# An antibody against a fungal exonuclease domain-containing protein

The target is an exonuclease domain-containing protein from Agaricomycetes, possibly a single domain of it. Its binding site spans strands, helices and loops, mixing acidic, polar and hydrophobic side chains.

Target sequence: MEPRPLDWAAGPLVWVDCEMTGLDPRTDKILEIAVLITNGDLELVDGGISYIIRTDKEVLDKMGDWCQTTHGASGLTEACIESPYTKDFVQQQVLSYIKKWIPKERLGVLAGNSVHMDRMFLAQEMPDILEHLHYR

Starting antibody Fv: VH: QVQLVQSGAEVKKPGASVKVSCKGSGYTFTIFYIHWVRQAPGQRLEWIGEIYPGDGDTKYNQKFKGRVTLTVDISASTAYMELSSLRSEDTAVYYCARKIGSSPFDIWGQGTLVTVSS VL: DVVMTQSPLSLPVTPGEPASISCRSSQSFLERFSNRYFNWYLQKPGQSPQLLIYGASIRFSGVPDRFSGSGSGTDFTLKISRVEAEDVGVYYCMQASLITKTFGQGTKVEIK

Predicted complex (target, then binder):
Amino acid sequence: MEPRPLDWAAGPLVWVDCEMTGLDPRTDKILEIAVLITNGDLELVDGGISYIIRTDKEVLDKMGDWCQTTHGASGLTEACIESPYTKDFVQQQVLSYIKKWIPKERLGVLAGNSVHMDRMFLAQEMPDILEHLHYR
Amino acid sequence: QVQLVQSGAEVKKPGASVKVSCKGSGYTFTIFYIHWVRQAPGQRLEWIGEIYPGDGDTKYNQKFKGRVTLTVDISASTAYMELSSLRSEDTAVYYCARKIGSSPFDIWGQGTLVTVSS
Amino acid sequence: DVVMTQSPLSLPVTPGEPASISCRSSQSFLERFSNRYFNWYLQKPGQSPQLLIYGASIRFSGVPDRFSGSGSGTDFTLKISRVEAEDVGVYYCMQASLITKTFGQGTKVEIK
Repeated sequence: MEPRPLDWAAGPLVWVDCEMTGLDPRTDKILEIAVLITNGDLELVDGGISYIIRTDKEVLDKMGDWCQTTHGASGLTEACIESPYTKDFVQQQVLSYIKKWIPKERLGVLAGNSVHMDRMFLAQEMPDILEHLHYR
Repeated sequence: QVQLVQSGAEVKKPGASVKVSCKGSGYTFTIFYIHWVRQAPGQRLEWIGEIYPGDGDTKYNQKFKGRVTLTVDISASTAYMELSSLRSEDTAVYYCARKIGSSPFDIWGQGTLVTVSS
Repeated sequence: DVVMTQSPLSLPVTPGEPASISCRSSQSFLERFSNRYFNWYLQKPGQSPQLLIYGASIRFSGVPDRFSGSGSGTDFTLKISRVEAEDVGVYYCMQASLITKTFGQGTKVEIK
């Protein structure tokens, strides 16, 4: 049986975490996006999704020292070079996942560890995701 | 140099409130979340909550919700934690630390001892 | 809530010998990201916690290479290849998941 989508009474939350090339949403890029969905009681609907976004070596080479060290050591830098997934493809997959559980527009509320920074990057690079979510 | 500097030790009676300050310097204060963590004598570190200085948005550990209030003064690059209705078990060292996204707590304040005794 | 369980809680060591500390989380919300949210901190006597290892295995700037971290999923290990006197203190694992932030009980490392 397919899982039942979340309604308003369930209080759906869309937990997002992004890795970026830096801290400036106007010039830096999203490298990886992870999404979890819970109800208002913080119960997960499934295991979530994640994607690493194909990123040219030239862009990755311009990252600051912390990002180069951290993403190099974690393997994210190499994974970005080798990823088959474009930003537009990833946006559509993430949006489809969110709509699977939260088909009603403006219902899911964005949550996360750095919601404000992630929101600014999503607004710049993946605005269709934000358009589906509650403005708060 | 990047640093977080906290206010000095406090001695309080049960039922009182305490407000601890955490001043950031050497970085863009509004970009990093300020987290608060405490450690009672001989106990593990315990997460209290976080605040985003850019707009004052907060998230609290449910254990403390209703008794803790986190605020910021952007012009002073200072975060505040206020804990009310103090009990003896609130005796602890209170730390602030900065974090963004999946990053670790790379910079911690020096700690503020709050002693609650009758 | 995620529970972080460290073992051992007390670890007396002889200088020059290896030490190993394990940490197990009760669950992970995003298993493929569990490593990037997993950190080790050292609190030396009378000091604030300081970062040692982040992303499960990445040494923070200035941390000696005798410290190494490993593990994935729910099981993580910190190793010190040869303990030195300045390594005494309490070691904490920490998982900063998207939903909660939880520390282990701590492991007190001391010279015997």

Numbering runs sequentially along each chain, and residues marked heavy or light are the antibody's. All structures and binding effects here are computed, not measured. Each mutant is built from, and compared with, the best design so far.

## The acidic patch and its neighbours

Should I expect heavy Glu50Ser with heavy Ser102Thr to leave binding intact, or change it?

Prediction: Change it, much for the worse. In the starting design, heavy Glu50 grazes target Asn113, and heavy Ser102 hydrogen-bonds to target Glu19. The mutant cannot be placed reliably on the target, so contacts cannot explain the loss.

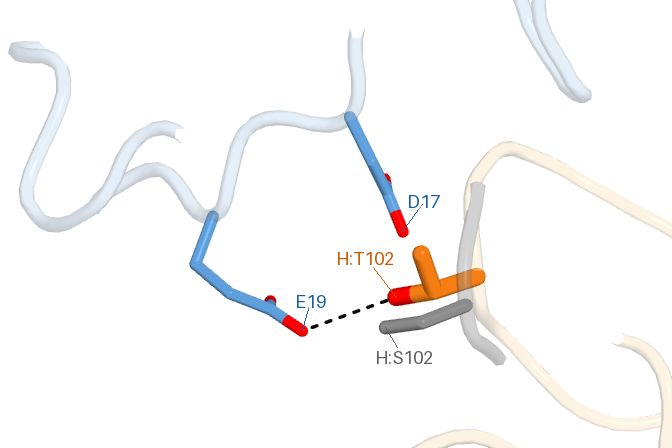
Heavy Ser102Thr, with the old side chain gray, the new one orange, and target Asp17 and Glu19 blue. The close-ups each come from a single predicted structure, whose polar contacts are dashed; the description keeps to bonds found in a majority of the models.

Is heavy Tyr33Ser with light Arg36Lys tolerated without loss of affinity?

Prediction: No, much affinity is lost. Heavy Tyr33 rests on target Ser114 and hydrogen-bonds to the backbone of target Val115 and His116. Light Arg36 forms salt bridges with the target's acidic patch: Asp17, Glu19 and Glu32. The mutant has no dependable structure, but losing either the aromatic ring or arginine's broad charged group could be costly.

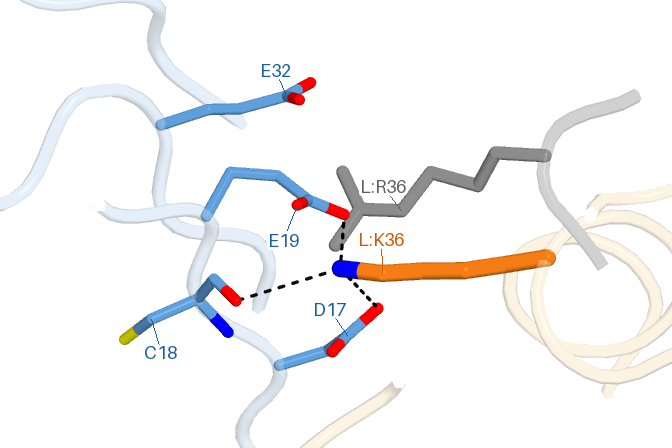
Light Arg36Lys beside target Asp17, Glu19 and Glu32.

Briefly: light Tyr37His and binding?

Prediction: Improves it greatly, and the swap is kept. This CDR-L1 tyrosine both presses against target Asp17 and hydrogen-bonds to it. Histidine keeps only the bond, suggesting that a smaller polar ring sits more comfortably beside the carboxylate.

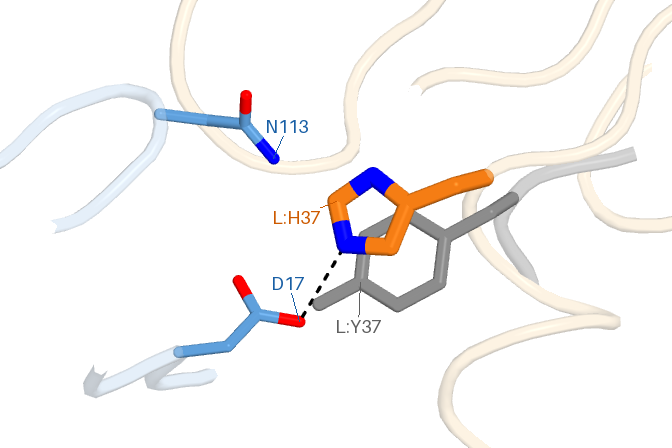
Light Tyr37His beside target Asp17 and Asn113.

Would light His37Gln be a gain or a loss for binding?

Prediction: A large loss. Glutamine still hydrogen-bonds to target Asp17, so histidine's compact, rigid shape may matter beyond that bond. Elsewhere, heavy Lys59 releases the backbone of target Gly112, while the light chain gains contacts with target Leu36 and Asn113.

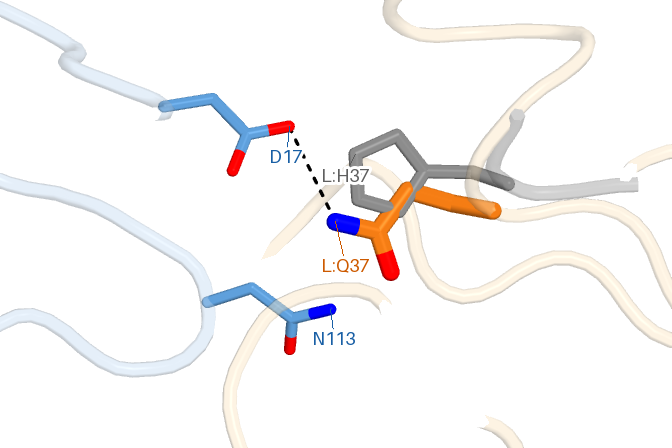
Light His37Gln beside target Asp17 and Asn113.

## Around target His116

Up, down, or flat: binding after heavy Tyr52Phe?

Prediction: Sharply down. Either ring in CDR-H2 lies against target His116. Phenylalanine also reaches target Met117, while heavy Ile100 moves from that methionine to target Trp66. The tyrosine hydroxyl appears to matter, though the contacts do not show why.

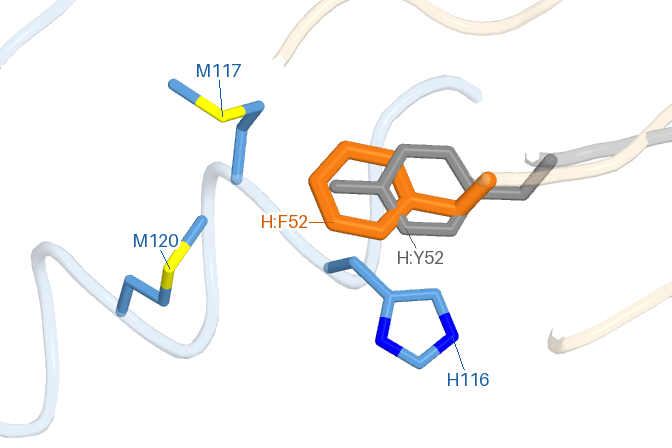
Heavy Tyr52Phe beside target His116, Met117 and Met120.

## The light-chain loops over the strands

Should I expect light Phe33Trp with light Ile99Gly to leave binding intact, or change it?

Prediction: Change it, for the better, and both swaps carry forward. Where light Phe33 leaned on target Asp17, tryptophan spreads across target Trp15, Val16, Asp17, Ala34 and Leu36. Glycine gives up isoleucine's packing against target Trp15 and Leu42, and heavy Lys99 gains hydrogen bonds to target Asn113 and Ser114. Broader coverage of the strands may explain the gain, but neither swap is tested alone.

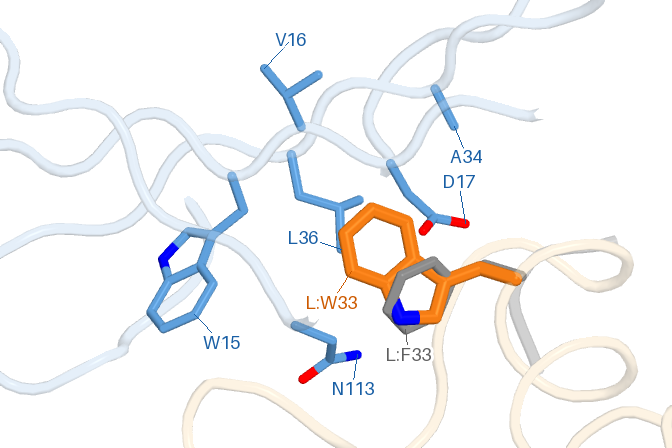
Light Phe33Trp beside target Trp15, Val16, Asp17, Ala34 and Leu36.

Is light Phe29Tyr with light Ser97Gly tolerated without loss of affinity?

Prediction: Yes, and affinity even improves, so both are kept. Light Phe29 sat against target Leu36, which tyrosine only brushes. Light Ser97 hardly reached target Asn113, whereas glycine bonds to it through the backbone, perhaps helped by its flexibility. The pair comes out ahead even though light Arg36 and His37 lose their bonds to target Asp17.

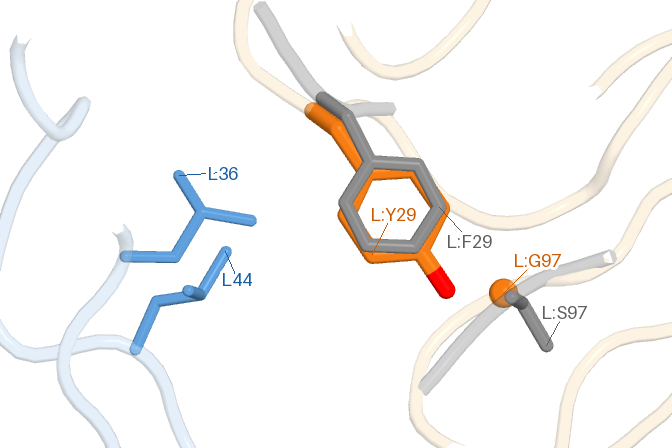
Light Phe29Tyr and Ser97Gly, with target Leu36 and Leu44.

## The helix carrying target Trp66

Briefly: heavy Lys59Ser plus light Tyr54Thr, and binding?

Prediction: Impairs it severely. Serine loses heavy Lys59's hydrogen bond to the backbone of target Gly112. Light Tyr54, a framework residue, covers target Trp66 and Thr70 and hydrogen-bonds to the latter, while threonine reaches only the tryptophan. Either shortened side chain could be responsible.

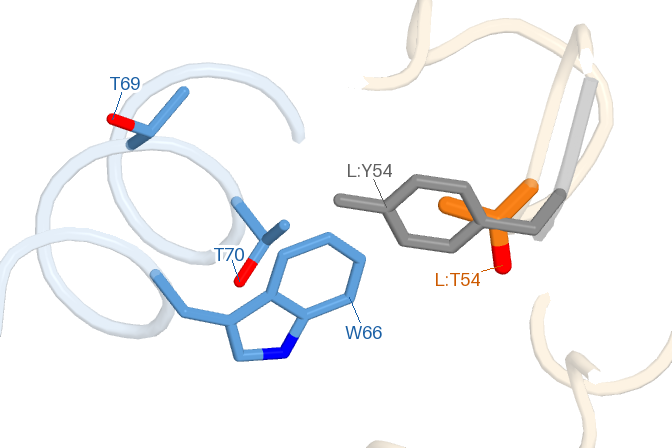
Light Tyr54Thr beside target Trp66, Thr69 and Thr70.

Would heavy Tyr52Phe with light Tyr54Leu be a gain or a loss for binding?

Prediction: A loss. Phenylalanine keeps tyrosine's contact with target His116. Leucine stays against target Trp66 but loses both packing and bonding to target Thr70. Since heavy Tyr52Phe was unfavorable alone in an earlier design, the decline cannot be pinned on leucine.

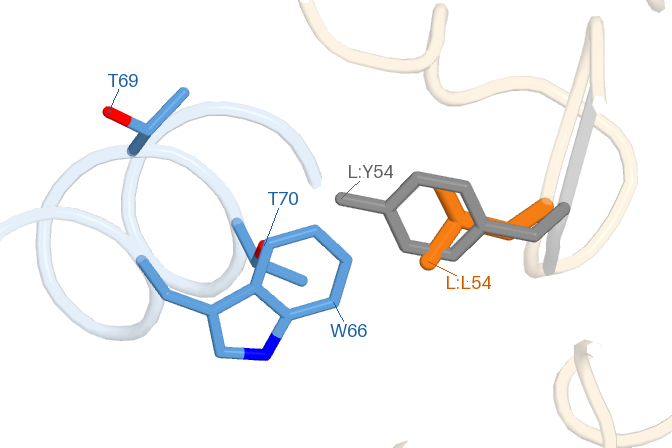
Light Tyr54Leu beside target Trp66, Thr69 and Thr70.

## The strand face and nearby loops

Up, down, or flat: binding after heavy Phe32Tyr with light His37Trp?

Prediction: Far down. Heavy Phe32 nestles against target Leu23, which tyrosine merely skims. Light His37 by now sits against target Asp17 and Asn113, hydrogen-bonding to the latter, and tryptophan makes only glancing contact with them. It may be too bulky here, though either swap could contribute.

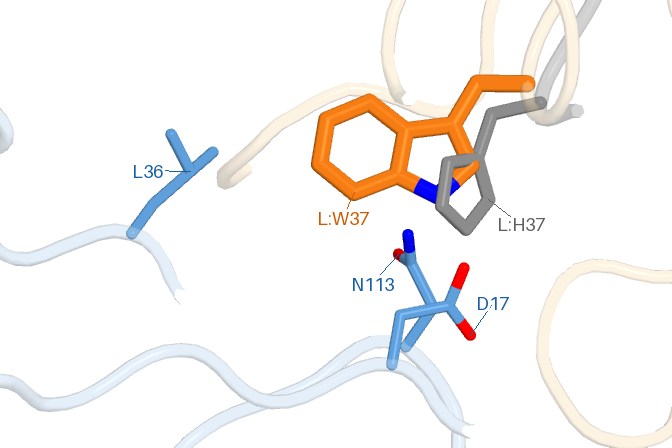
Light His37Trp beside target Asp17, Leu36 and Asn113.

Should I expect light Leu98Phe to leave binding intact, or change it?

Prediction: Change it, greatly for the worse. Leucine in CDR-L3 contacts target Trp15, and phenylalanine adds target Leu36, Thr38, Leu42 and Leu44. However, light Leu30 leaves target Ile49, and light His37 trades its hydrogen bond from target Asn113 to Asp17. The larger ring may win its contacts by unsettling its neighbours.

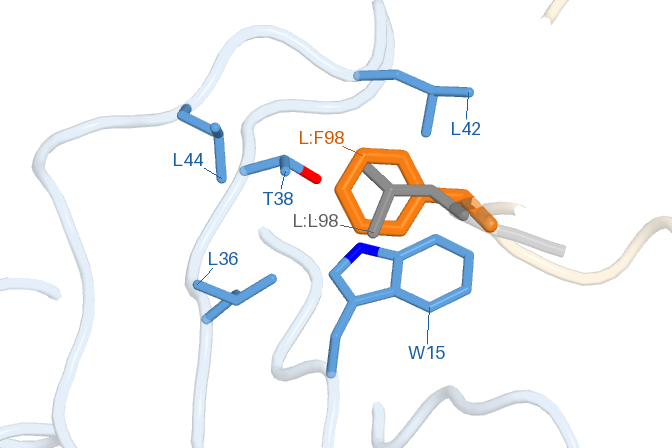
Light Leu98Phe beside target Trp15, Leu36, Thr38, Leu42 and Leu44.

## Around target Asp17 and Asn113

Is heavy Lys99Leu with heavy Ser102Asn tolerated without loss of affinity?

Prediction: Yes, with affinity about unchanged, but the pair is not carried forward. In CDR-H3, leucine forfeits lysine's hydrogen bonds to target Ser114 and the backbone of target Asn113. Asparagine rests on and bonds to target Asp17, which serine only grazed. The effects may cancel, or each may be small.

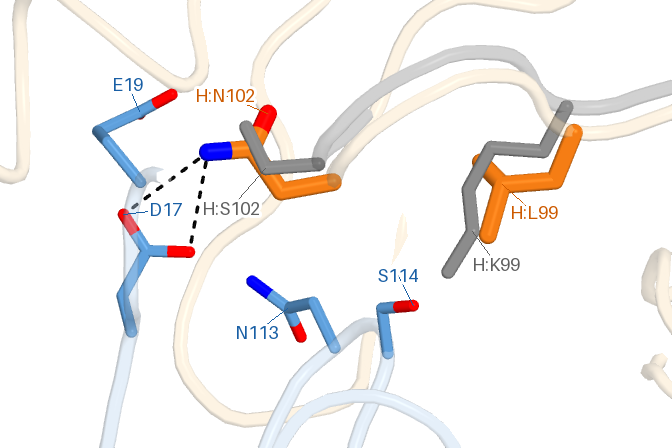
Heavy Ser102Asn and Lys99Leu beside target Asp17, Glu19, Asn113 and Ser114.

Briefly: heavy Asp55Ser plus light Arg32Tyr, and binding?

Prediction: Impairs it greatly. Serine preserves aspartate's hydrogen bond to target His116, although heavy Tyr33 loses its bond to that side chain. Light Arg32 at this stage forms salt bridges with target Asp17, Glu19 and Glu32. Tyrosine still packs there and hydrogen-bonds to target Asp17, but is neutral. Lost charge pairing is a plausible cause, though the swaps are not separated.

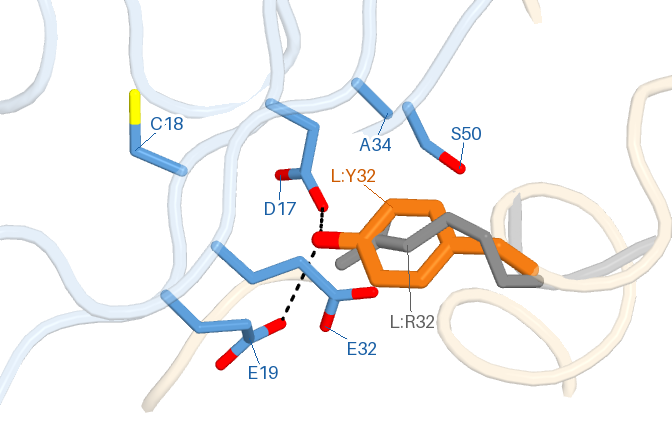
Light Arg32Tyr beside target Asp17, Glu19, Glu32 and Ala34.

Would light Trp33Phe with light His37Arg be a gain or a loss for binding?

Prediction: A large loss. Of tryptophan's partners, phenylalanine retains only target Asp17 and Leu36. Arginine keeps histidine's bond to target Asn113 and adds a salt bridge to target Asp17, but light Gly97 and Gly99 lose their backbone bonds to that asparagine. Reduced strand coverage, a disturbed CDR-L3, or both may outweigh the new bridge.

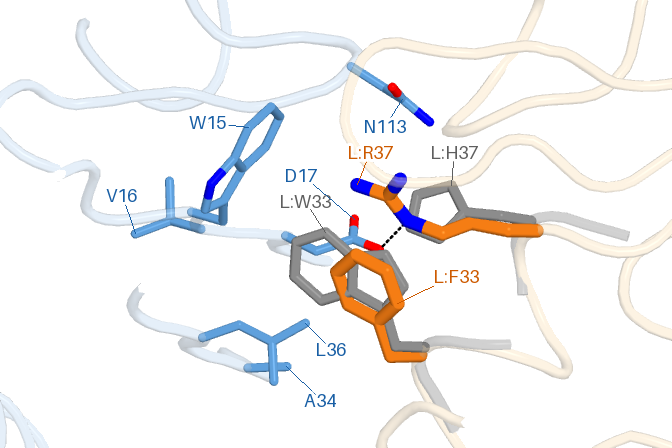
Light Trp33Phe and His37Arg beside target Trp15, Asp17, Leu36 and Asn113.

## The whole interface

The best design overall carries light Phe29Tyr, Phe33Trp, Tyr37His, Ser97Gly and Ile99Gly, with the heavy chain unchanged. It is predicted to bind far better than the start, through a confidently modelled interface.

Final sequence: VH: QVQLVQSGAEVKKPGASVKVSCKGSGYTFTIFYIHWVRQAPGQRLEWIGEIYPGDGDTKYNQKFKGRVTLTVDISASTAYMELSSLRSEDTAVYYCARKIGSSPFDIWGQGTLVTVSS VL: DVVMTQSPLSLPVTPGEPASISCRSSQSYLERWSNRHFNWYLQKPGQSPQLLIYGASIRFSGVPDRFSGSGSGTDFTLKISRVEAEDVGVYYCMQAGLGTKTFGQGTKVEIK

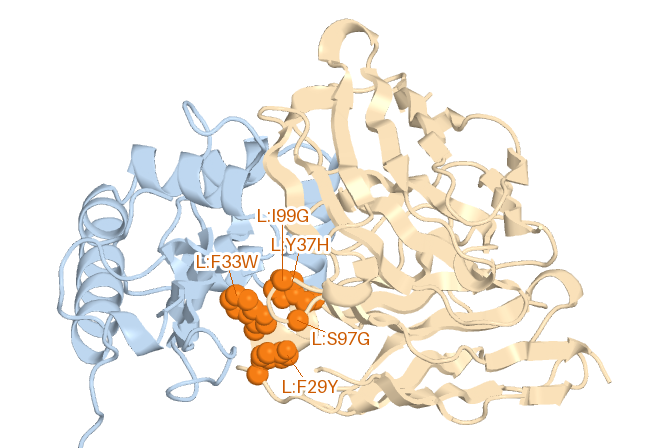
The final complex, with the target pale blue, the antibody pale orange, and side chains that differ from the start as orange spheres.

On the light chain, the predictions most clearly favor histidine at position 37, beside target Asp17 and Asn113, where it outperforms tyrosine and glutamine in single swaps. Paired swaps suggest keeping light Arg32 and Arg36 against the acidic patch, a broad light Trp33 over the strands, and light Tyr54 against target Trp66 and Thr70. They also support glycines at light 97 and 99, whose backbones bond to target Asn113.

On the heavy chain, the predictions favor Tyr52 beside target His116, with heavy Tyr33, Asp55 and Asp57 supplying hydrogen bonds to the same residue. Heavy 99 and 102 appear more permissive, at least when changed together.

The predictions argue against phenylalanine at heavy 52 or light 98 and, less directly, against large side chains at light 37 or losing the charge at light 32. Added contacts alone are a poor guide on this target, so judge each swap also by what its neighbours give up.